# Reviewing nanobody substitutions against a DjlA N-terminal domain protein

The site on the co-chaperone DjlA N-terminal domain-containing protein from a Marinimicrobia bacterium posed a mixed chemical problem. Its helices placed glutamates and aspartates beside aromatic and aliphatic side chains, so a binder had to cover nonpolar surface while leaving nearby carboxylates either hydrated or paired.

Target sequence: MNNKTDSNQTQLAAACILLSVADADEILEDQELITIGEILQEFFSIDESSVKSLMQHAQEEWKNSTGLFQFGTQLNQYFSHDDKLDFISCVFEVAYADGKLHYLEHHAVKKIANILHLEKNELISAKAEIENYLD

Starting nanobody: QVQLVETGGGLVQPGGSLRLSCTASGYRFGFYGMNWVRQAPGKGLEWLSGITGTLGTTYYVDSVKGRFTISRDNAKNTLYLQMNSLQPDDTAVYFCARRAAEIGGDAKYYWGQGTQVTVSS

Computed backbone of the complex, before any changes:
Amino acid sequence: MNNKTDSNQTQLAAACILLSVADADEILEDQELITIGEILQEFFSIDESSVKSLMQHAQEEWKNSTGLFQFGTQLNQYFSHDDKLDFISCVFEVAYADGKLHYLEHHAVKKIANILHLEKNELISAKAEIENYLD
Amino acid sequence: QVQLVETGGGLVQPGGSLRLSCTASGYRFGFYGMNWVRQAPGKGLEWLSGITGTLGTTYYVDSVKGRFTISRDNAKNTLYLQMNSLQPDDTAVYFCARRAAEIGGDAKYYWGQGTQVTVSS
Repeated sequence: MNNKTDSNQTQLAAACILLSVADADEILEDQELITIGEILQEFFSIDESSVKSLMQHAQEEWKNSTGLFQFGTQLNQYFSHDDKLDFISCVFEVAYADGKLHYLEHHAVKKIANILHLEKNELISAKAEIENYLD
Repeated sequence: QVQLVETGGGLVQPGGSLRLSCTASGYRFGFYGMNWVRQAPGKGLEWLSGITGTLGTTYYVDSVKGRFTISRDNAKNTLYLQMNSLQPDDTAVYFCARRAAEIGGDAKYYWGQGTQVTVSS
């Protein structure tokens, strides 16, 4: 096993969580994949070739996954609380991909926030911020 | 491409005030926490203050608490530092910065070019 296991696993977990929100209604749109790639590149400061590889691996991992808890556990080990706050804003952007927050995506975001131990006011504030960004 | 541009530095007398601004572009400014860092002449980098993206929760190093106030306007993609009761020891180049989330590797920051603050009689 390579010495980069923790970083690779954490980036993969983040990508899988974003994919889970995009895939909540079982329809993955090309624009959602583009947005997720941009987010990962920006959030982790990784280059385009790295994010393409990450996205490929994450789609495979999500396809074979039975749930979100293990990905959340990985993030809880390695993300600071501030990282989680930054991340939940990204999760909301994916959930709002068509300009609306649909029931299944909203439910997925709430589950993710709970797994990451985010407070209710933090979630409300992040939702408000993405709504302003999209406005 | 991420760009951060600081403005508002200058020469001020001891006890005076300045307000620094940092205009951000090229990323989703409102999603991320932001920081102010300074470098005094011949010294290393000193973290001063941080603010979270969504809640606006603020953090300060003890030496500036009560004198400096960090704030942001996410609609304008702008970070601020209000500096009051300035003293000669506050003379430095001031940078705004955003940390990238790096795990197991080197920490990465996006930096501005900095703005000079000089506190002198």

Every structure and effect on binding here is a prediction model's plausible guess, and none was measured. Numbering runs sequentially along each chain and follows no antibody scheme. Each mutant was made from the incumbent, the best binder up to that point, and compared with it.

## 1. T54->P and I103->V

This mutant was superior by the score, and both substitutions were carried forward. In CDR2, proline covered target S125, A126 and E129 as threonine had. In CDR3, the shorter valine stayed against target S7 and T10 and reached D6, giving up Y78 and a backbone hydrogen bond to S7. Proline may have stiffened its loop, but neither substitution was tested alone.

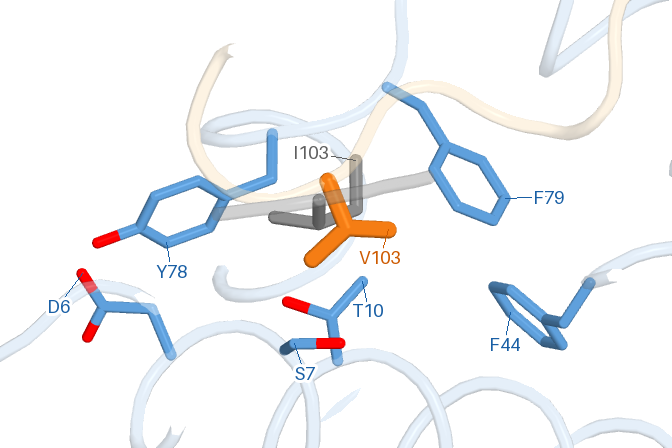
I103->V near target D6, S7, T10 and Y78, with the old side chain gray, the new one orange and target residues blue. In every panel, a dashed line is a polar contact in that particular model; the text follows the consensus of the predictions, so the two can differ.

## 2. R98->S

Serine at this CDR3 position was far inferior by the score. Arginine had donated a hydrogen bond to the backbone of target E42, and without it the binder could not be placed reliably. Serine was probably too short to span that distance.

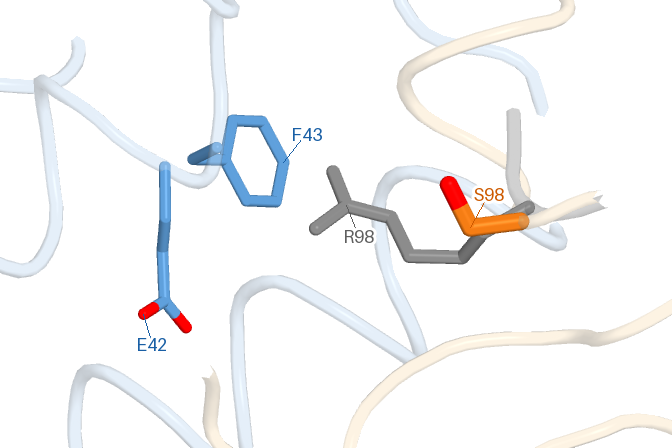
R98->S laid onto the incumbent's pose, beside target E42 and F43.

## 3. G30->K and F31->N

The score rated this CDR1 pair far inferior. G30 had only grazed target E129, whereas F31 had nestled among target S89, C90, E93, I130 and Y133. No dependable complex emerged. Replacing that ring with a small polar amide seemed the likely cost, although the lysine could also have contributed.

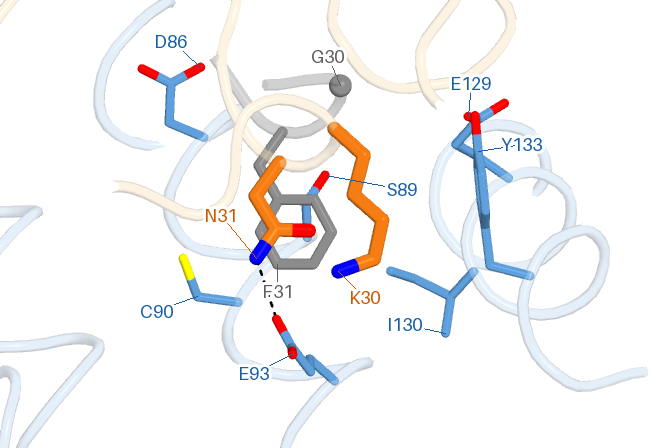
G30->K and F31->N near target S89, C90, E93, E129, I130 and Y133.

## 4. Y27->W and R99->N

Together, these substitutions gave a far inferior score. In the incumbent, Y27 in CDR1 had just brushed target E42, and R99 in CDR3 had lain at the edge of target S80 and D83. Such faint contacts did not explain why the mutant's placement became uncertain, though losing a positive charge near an acidic surface may have mattered.

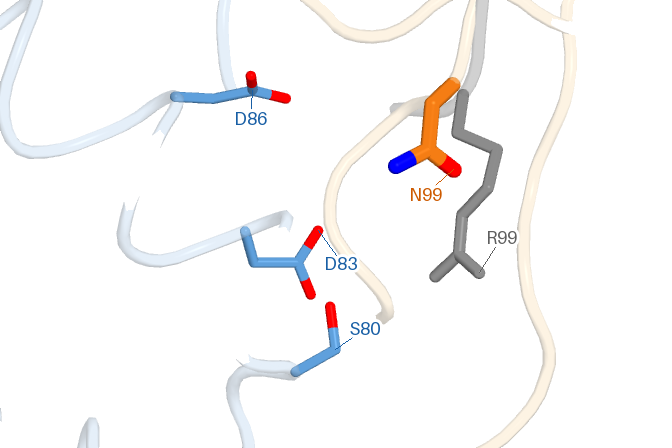
R99->N near target S80, D83 and D86.

## 5. A101->Y and E102->K

This CDR3 mutant was inferior by the score. A101 had rested on target F43 and F44, with a hydrogen bond between its backbone and that of F43, while E102 had no lasting partner. The mutant's binding mode was unresolved. Tyrosine may have crowded the phenylalanines, but its effect could not be separated from the charge reversal.

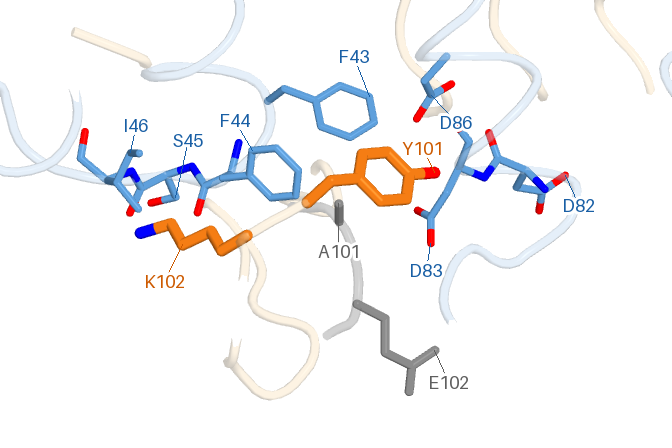
A101->Y and E102->K laid onto the incumbent's pose, near target F43, F44, D82 and D83.

## 6. A100->V

Valine proved far superior by the score and joined the incumbent. Alanine in CDR3 had merely skimmed target F43, F44 and S45, whereas valine settled against F44 and S45. Its two extra methyl groups apparently filled spare room, a benefit that seemed to outweigh the lost backbone hydrogen bond between binder A101 and target F43.

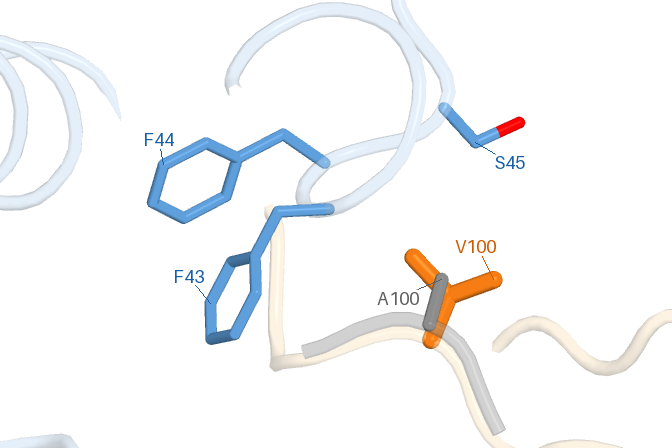
A100->V beside target F43, F44 and S45.

## 7. L55->D

By the score, this CDR2 mutant was superior, and it became the incumbent. Leucine had leaned on target S125. Aspartate instead sat near the like charge of target E122, and binder P54 lost contact with target E129. These contacts did not account for the gain, since two nearby carboxylates would ordinarily repel.

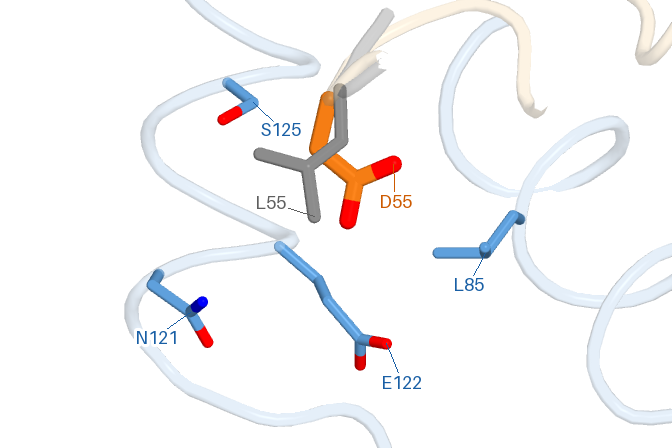
L55->D near target L85, E122 and S125.

## 8. G33->Y

The score was essentially unchanged, so glycine stayed. The backbone at this CDR1 position hydrogen-bonded to target D86 with either residue. Tyrosine added contact with target D82, and binder P54 reached target L85, without evident benefit. The backbone bond therefore seemed more relevant than the side chain.

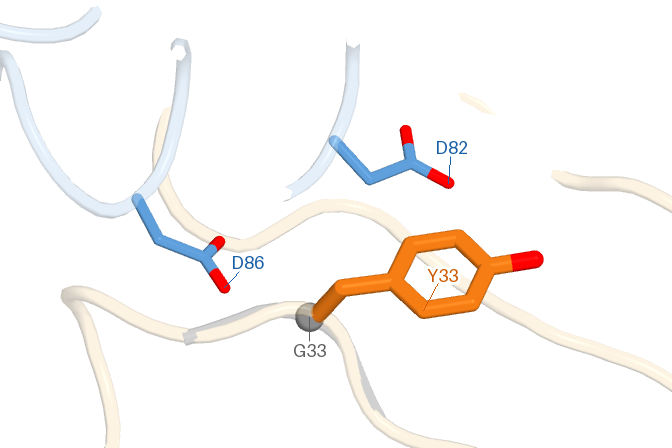
G33->Y beside target D82 and D86.

## 9. G104->L

Leucine scored about level with the incumbent and was not retained. Glycine in CDR3 had made a backbone hydrogen bond to target N3, while leucine lay against target N3 and Y78. The added packing may have roughly repaid the lost bond.

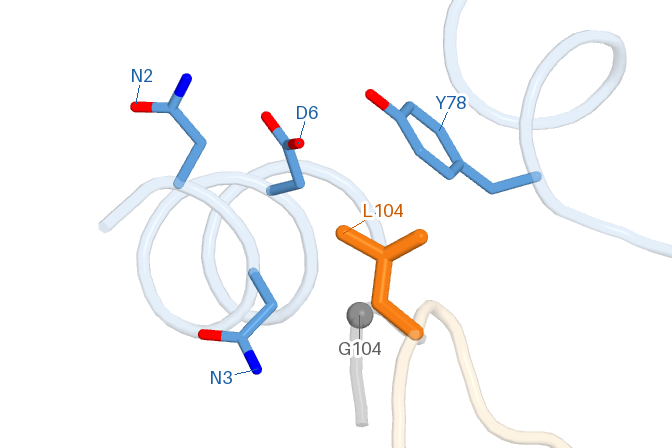
G104->L near target N3, D6 and Y78.

## 10. Y32->F

Removing this CDR1 hydroxyl left the mutant inferior by the score. The ring still met target F43 and D86, but both the hydrogen bond and the packing with E42 disappeared. Binder G104 also lost its bond to target N3. Tyrosine probably suited this spot because it could cover an aromatic neighbour and donate to a carboxylate at once.

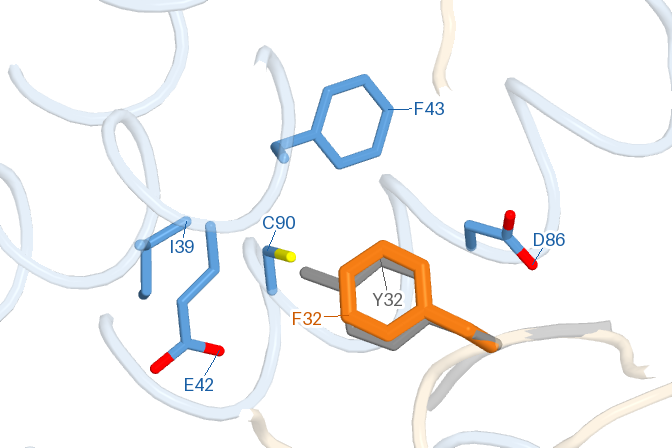
Y32->F among target E42, F43 and D86.

## 11. A101->K

Lysine was far inferior by the score. Where alanine had touched target F43 and F44, it contacted F44 and F79, hydrogen-bonded to the Y78 backbone and formed a salt bridge with D83. However, binder V100 lost its packing with target F44, binder Y110 its packing with target S45, and binder G104 its bond to target N3. Accommodating the long side chain apparently cost CDR3 more than the new interactions returned.

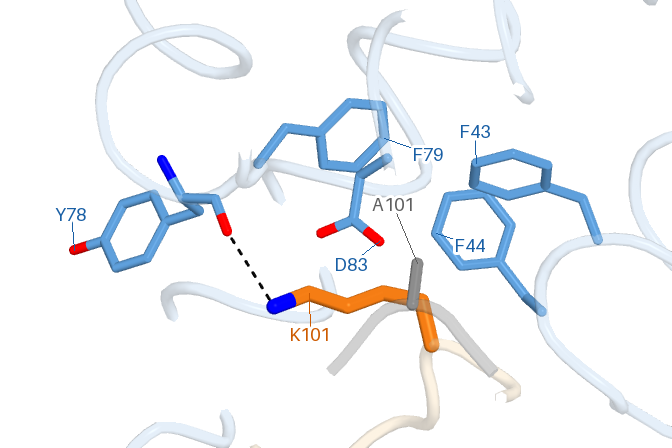
A101->K among target F43, F44, Y78, F79 and D83.

## 12. Y27->R

This CDR1 substitution was comparable by the score, and tyrosine remained. Tyrosine had rested on target E42, whereas arginine paired with E93 and both hydrogen-bonded to and lay against Y133. Binder V2, R28 and R98 gained contacts with target E42, I39 and F43, respectively. Meanwhile R28 lost its salt bridge and backbone bond to target E42 and its packing with E93, suggesting that interactions were mostly redistributed.

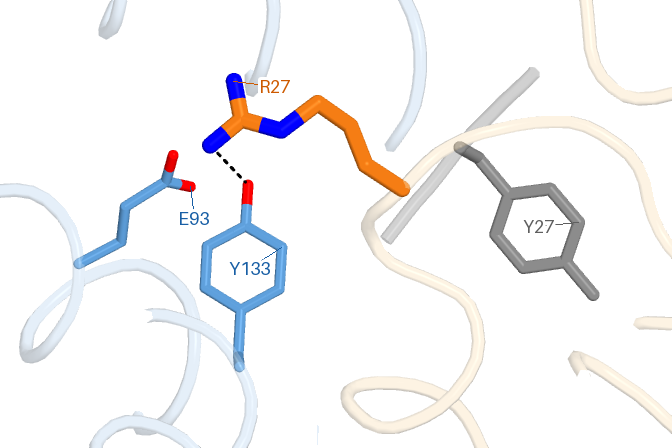
Y27->R near target E93 and Y133, with the old binder laid onto the new pose.

## 13. G104->S

Serine made little difference to the score and was not adopted. Glycine's backbone bond to target N3 gave way to glancing contact with M1 and N3. Taken with the leucine result, this suggested that the bond was dispensable.

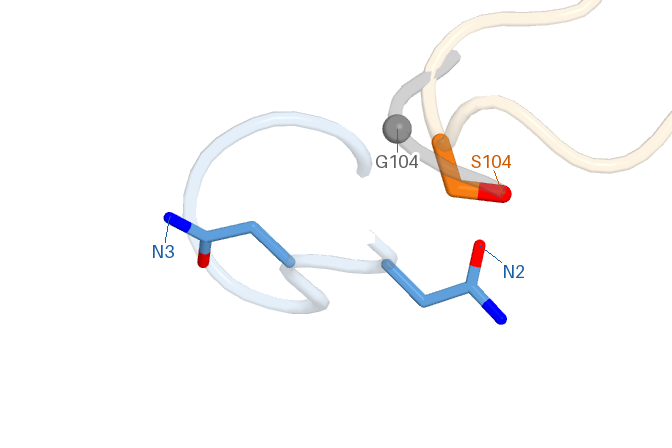
G104->S beside target N2 and N3.

## 14. R28->Q and R98->S

Replacing both arginines produced a mutant far inferior by the score. R28 in CDR1 had formed salt bridges with target E38, E42 and E93, which neutral glutamine could not reproduce, and R98 had held the target E42 backbone. No trustworthy arrangement was predicted. Because R98->S alone had already been very damaging, the cost of R28->Q remained unknown.

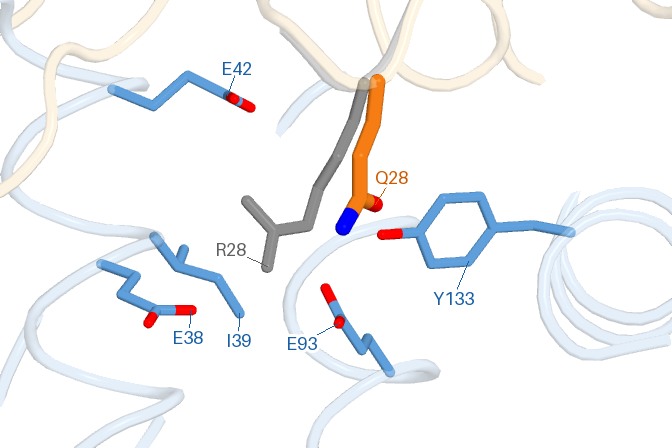
R28->Q laid onto the incumbent's pose, near target E38, E42, E93 and Y133.

## 15. Y32->H and D55->E

The score placed this pair far below the incumbent. Y32 had engaged target E42, F43 and D86, and D55 had sat near target E122, but the mutant had no reliable placement. The shorter histidine may have failed to reach E42. Glutamate preserved the charge at binder position 55, though harm from its extra length could not be excluded.

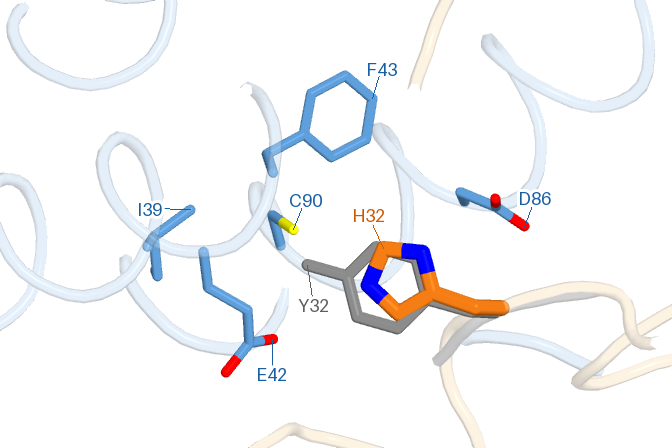
Y32->H near target E42, F43 and D86.

## 16. Y32->R and G33->H

These adjacent CDR1 substitutions were far inferior by the score. The complex was too uncertain to show what replaced Y32's bond to target E42 or G33's bond to target D86. Since position 33 had tolerated tyrosine, suspicion fell mainly on Y32->R, where a positive charge may have been a poor exchange for the ring and hydroxyl.

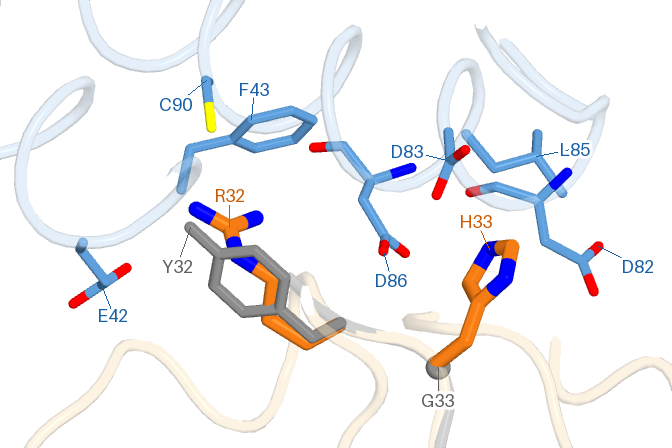
Y32->R and G33->H laid onto the incumbent's pose, near target E42, F43, D82 and D86.

## 17. R98->S

Repeated in an incumbent that now carried V100 and D55, this substitution was again far inferior by the score. Removing the arginine that bonded to the target E42 backbone once more left the binder without a credible position. The intervening gains had apparently not made it expendable.

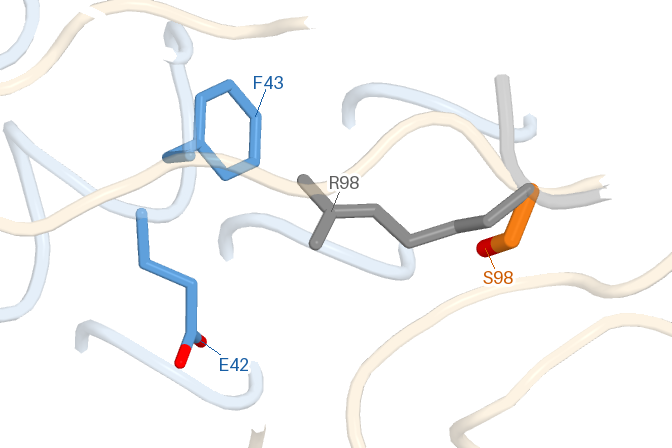
R98->S overlaid on the incumbent's pose, with target E42 and F43.

## 18. G30->D

Aspartate in CDR1 scored as far inferior, leaving the incumbent in place. Glycine had scarcely met target E129, and the substitution put a carboxylate beside it. Binder N74 lost its packing with E129, although binder A101 regained its backbone bond to target F43 and binder D55 no longer lay near target E122. Repulsion was a plausible cause. So was the loss of glycine's backbone freedom, which would also fit the mutant containing G30->K.

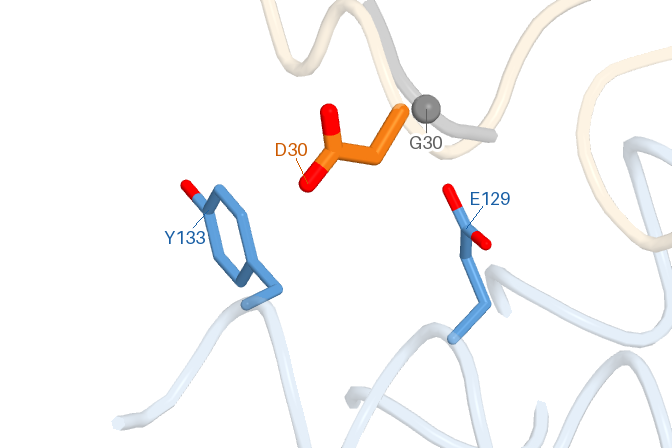
G30->D near target E129 and Y133.

## The resulting design and the target's preferences

The best design carried T54->P, L55->D, A100->V and I103->V. It was far superior to the starting nanobody by the score, and its interface was predicted with confidence.

Final sequence: QVQLVETGGGLVQPGGSLRLSCTASGYRFGFYGMNWVRQAPGKGLEWLSGITGPDGTTYYVDSVKGRFTISRDNAKNTLYLQMNSLQPDDTAVYFCARRVAEVGGDAKYYWGQGTQVTVSS

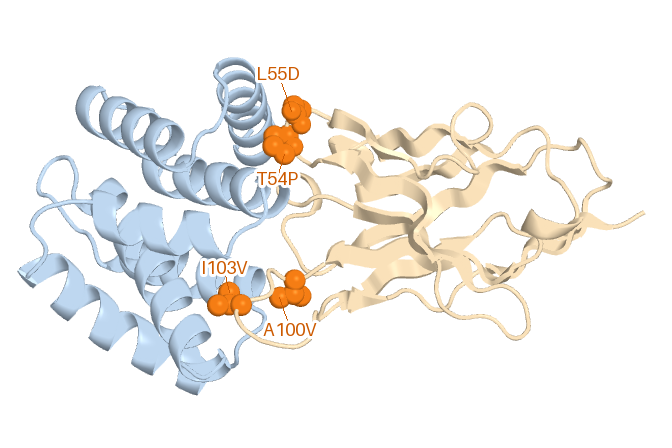
The final complex, with the target pale blue, the binder pale orange and side chains that differ from the start as orange spheres.

The predictions favored a CDR1 with aromatic F31 against target C90, I130 and Y133, and with Y32 offering its hydroxyl to target E42. Binder R28 supplied positive charge to target E38, E42 and E93, while R98 in CDR3 reached the E42 backbone. Single substitutions supported Y32 and R98, whereas the case for R28 and F31 rested on contacts and double mutants.

Near target F44, the predictions favored compact nonpolar side chains, with valine at binder position 100 and alanine at 101. They preferred aspartate to leucine at 55 for unclear reasons, and supported P54 and V103 only as a pair. Binder positions 27, 33 and 104 each accepted a different residue without gain.

The changes to avoid were shortening R98, replacing Y32 or G30, and enlarging A101. Even on this acidic surface, a new salt bridge brought no predicted advantage when it displaced existing contacts.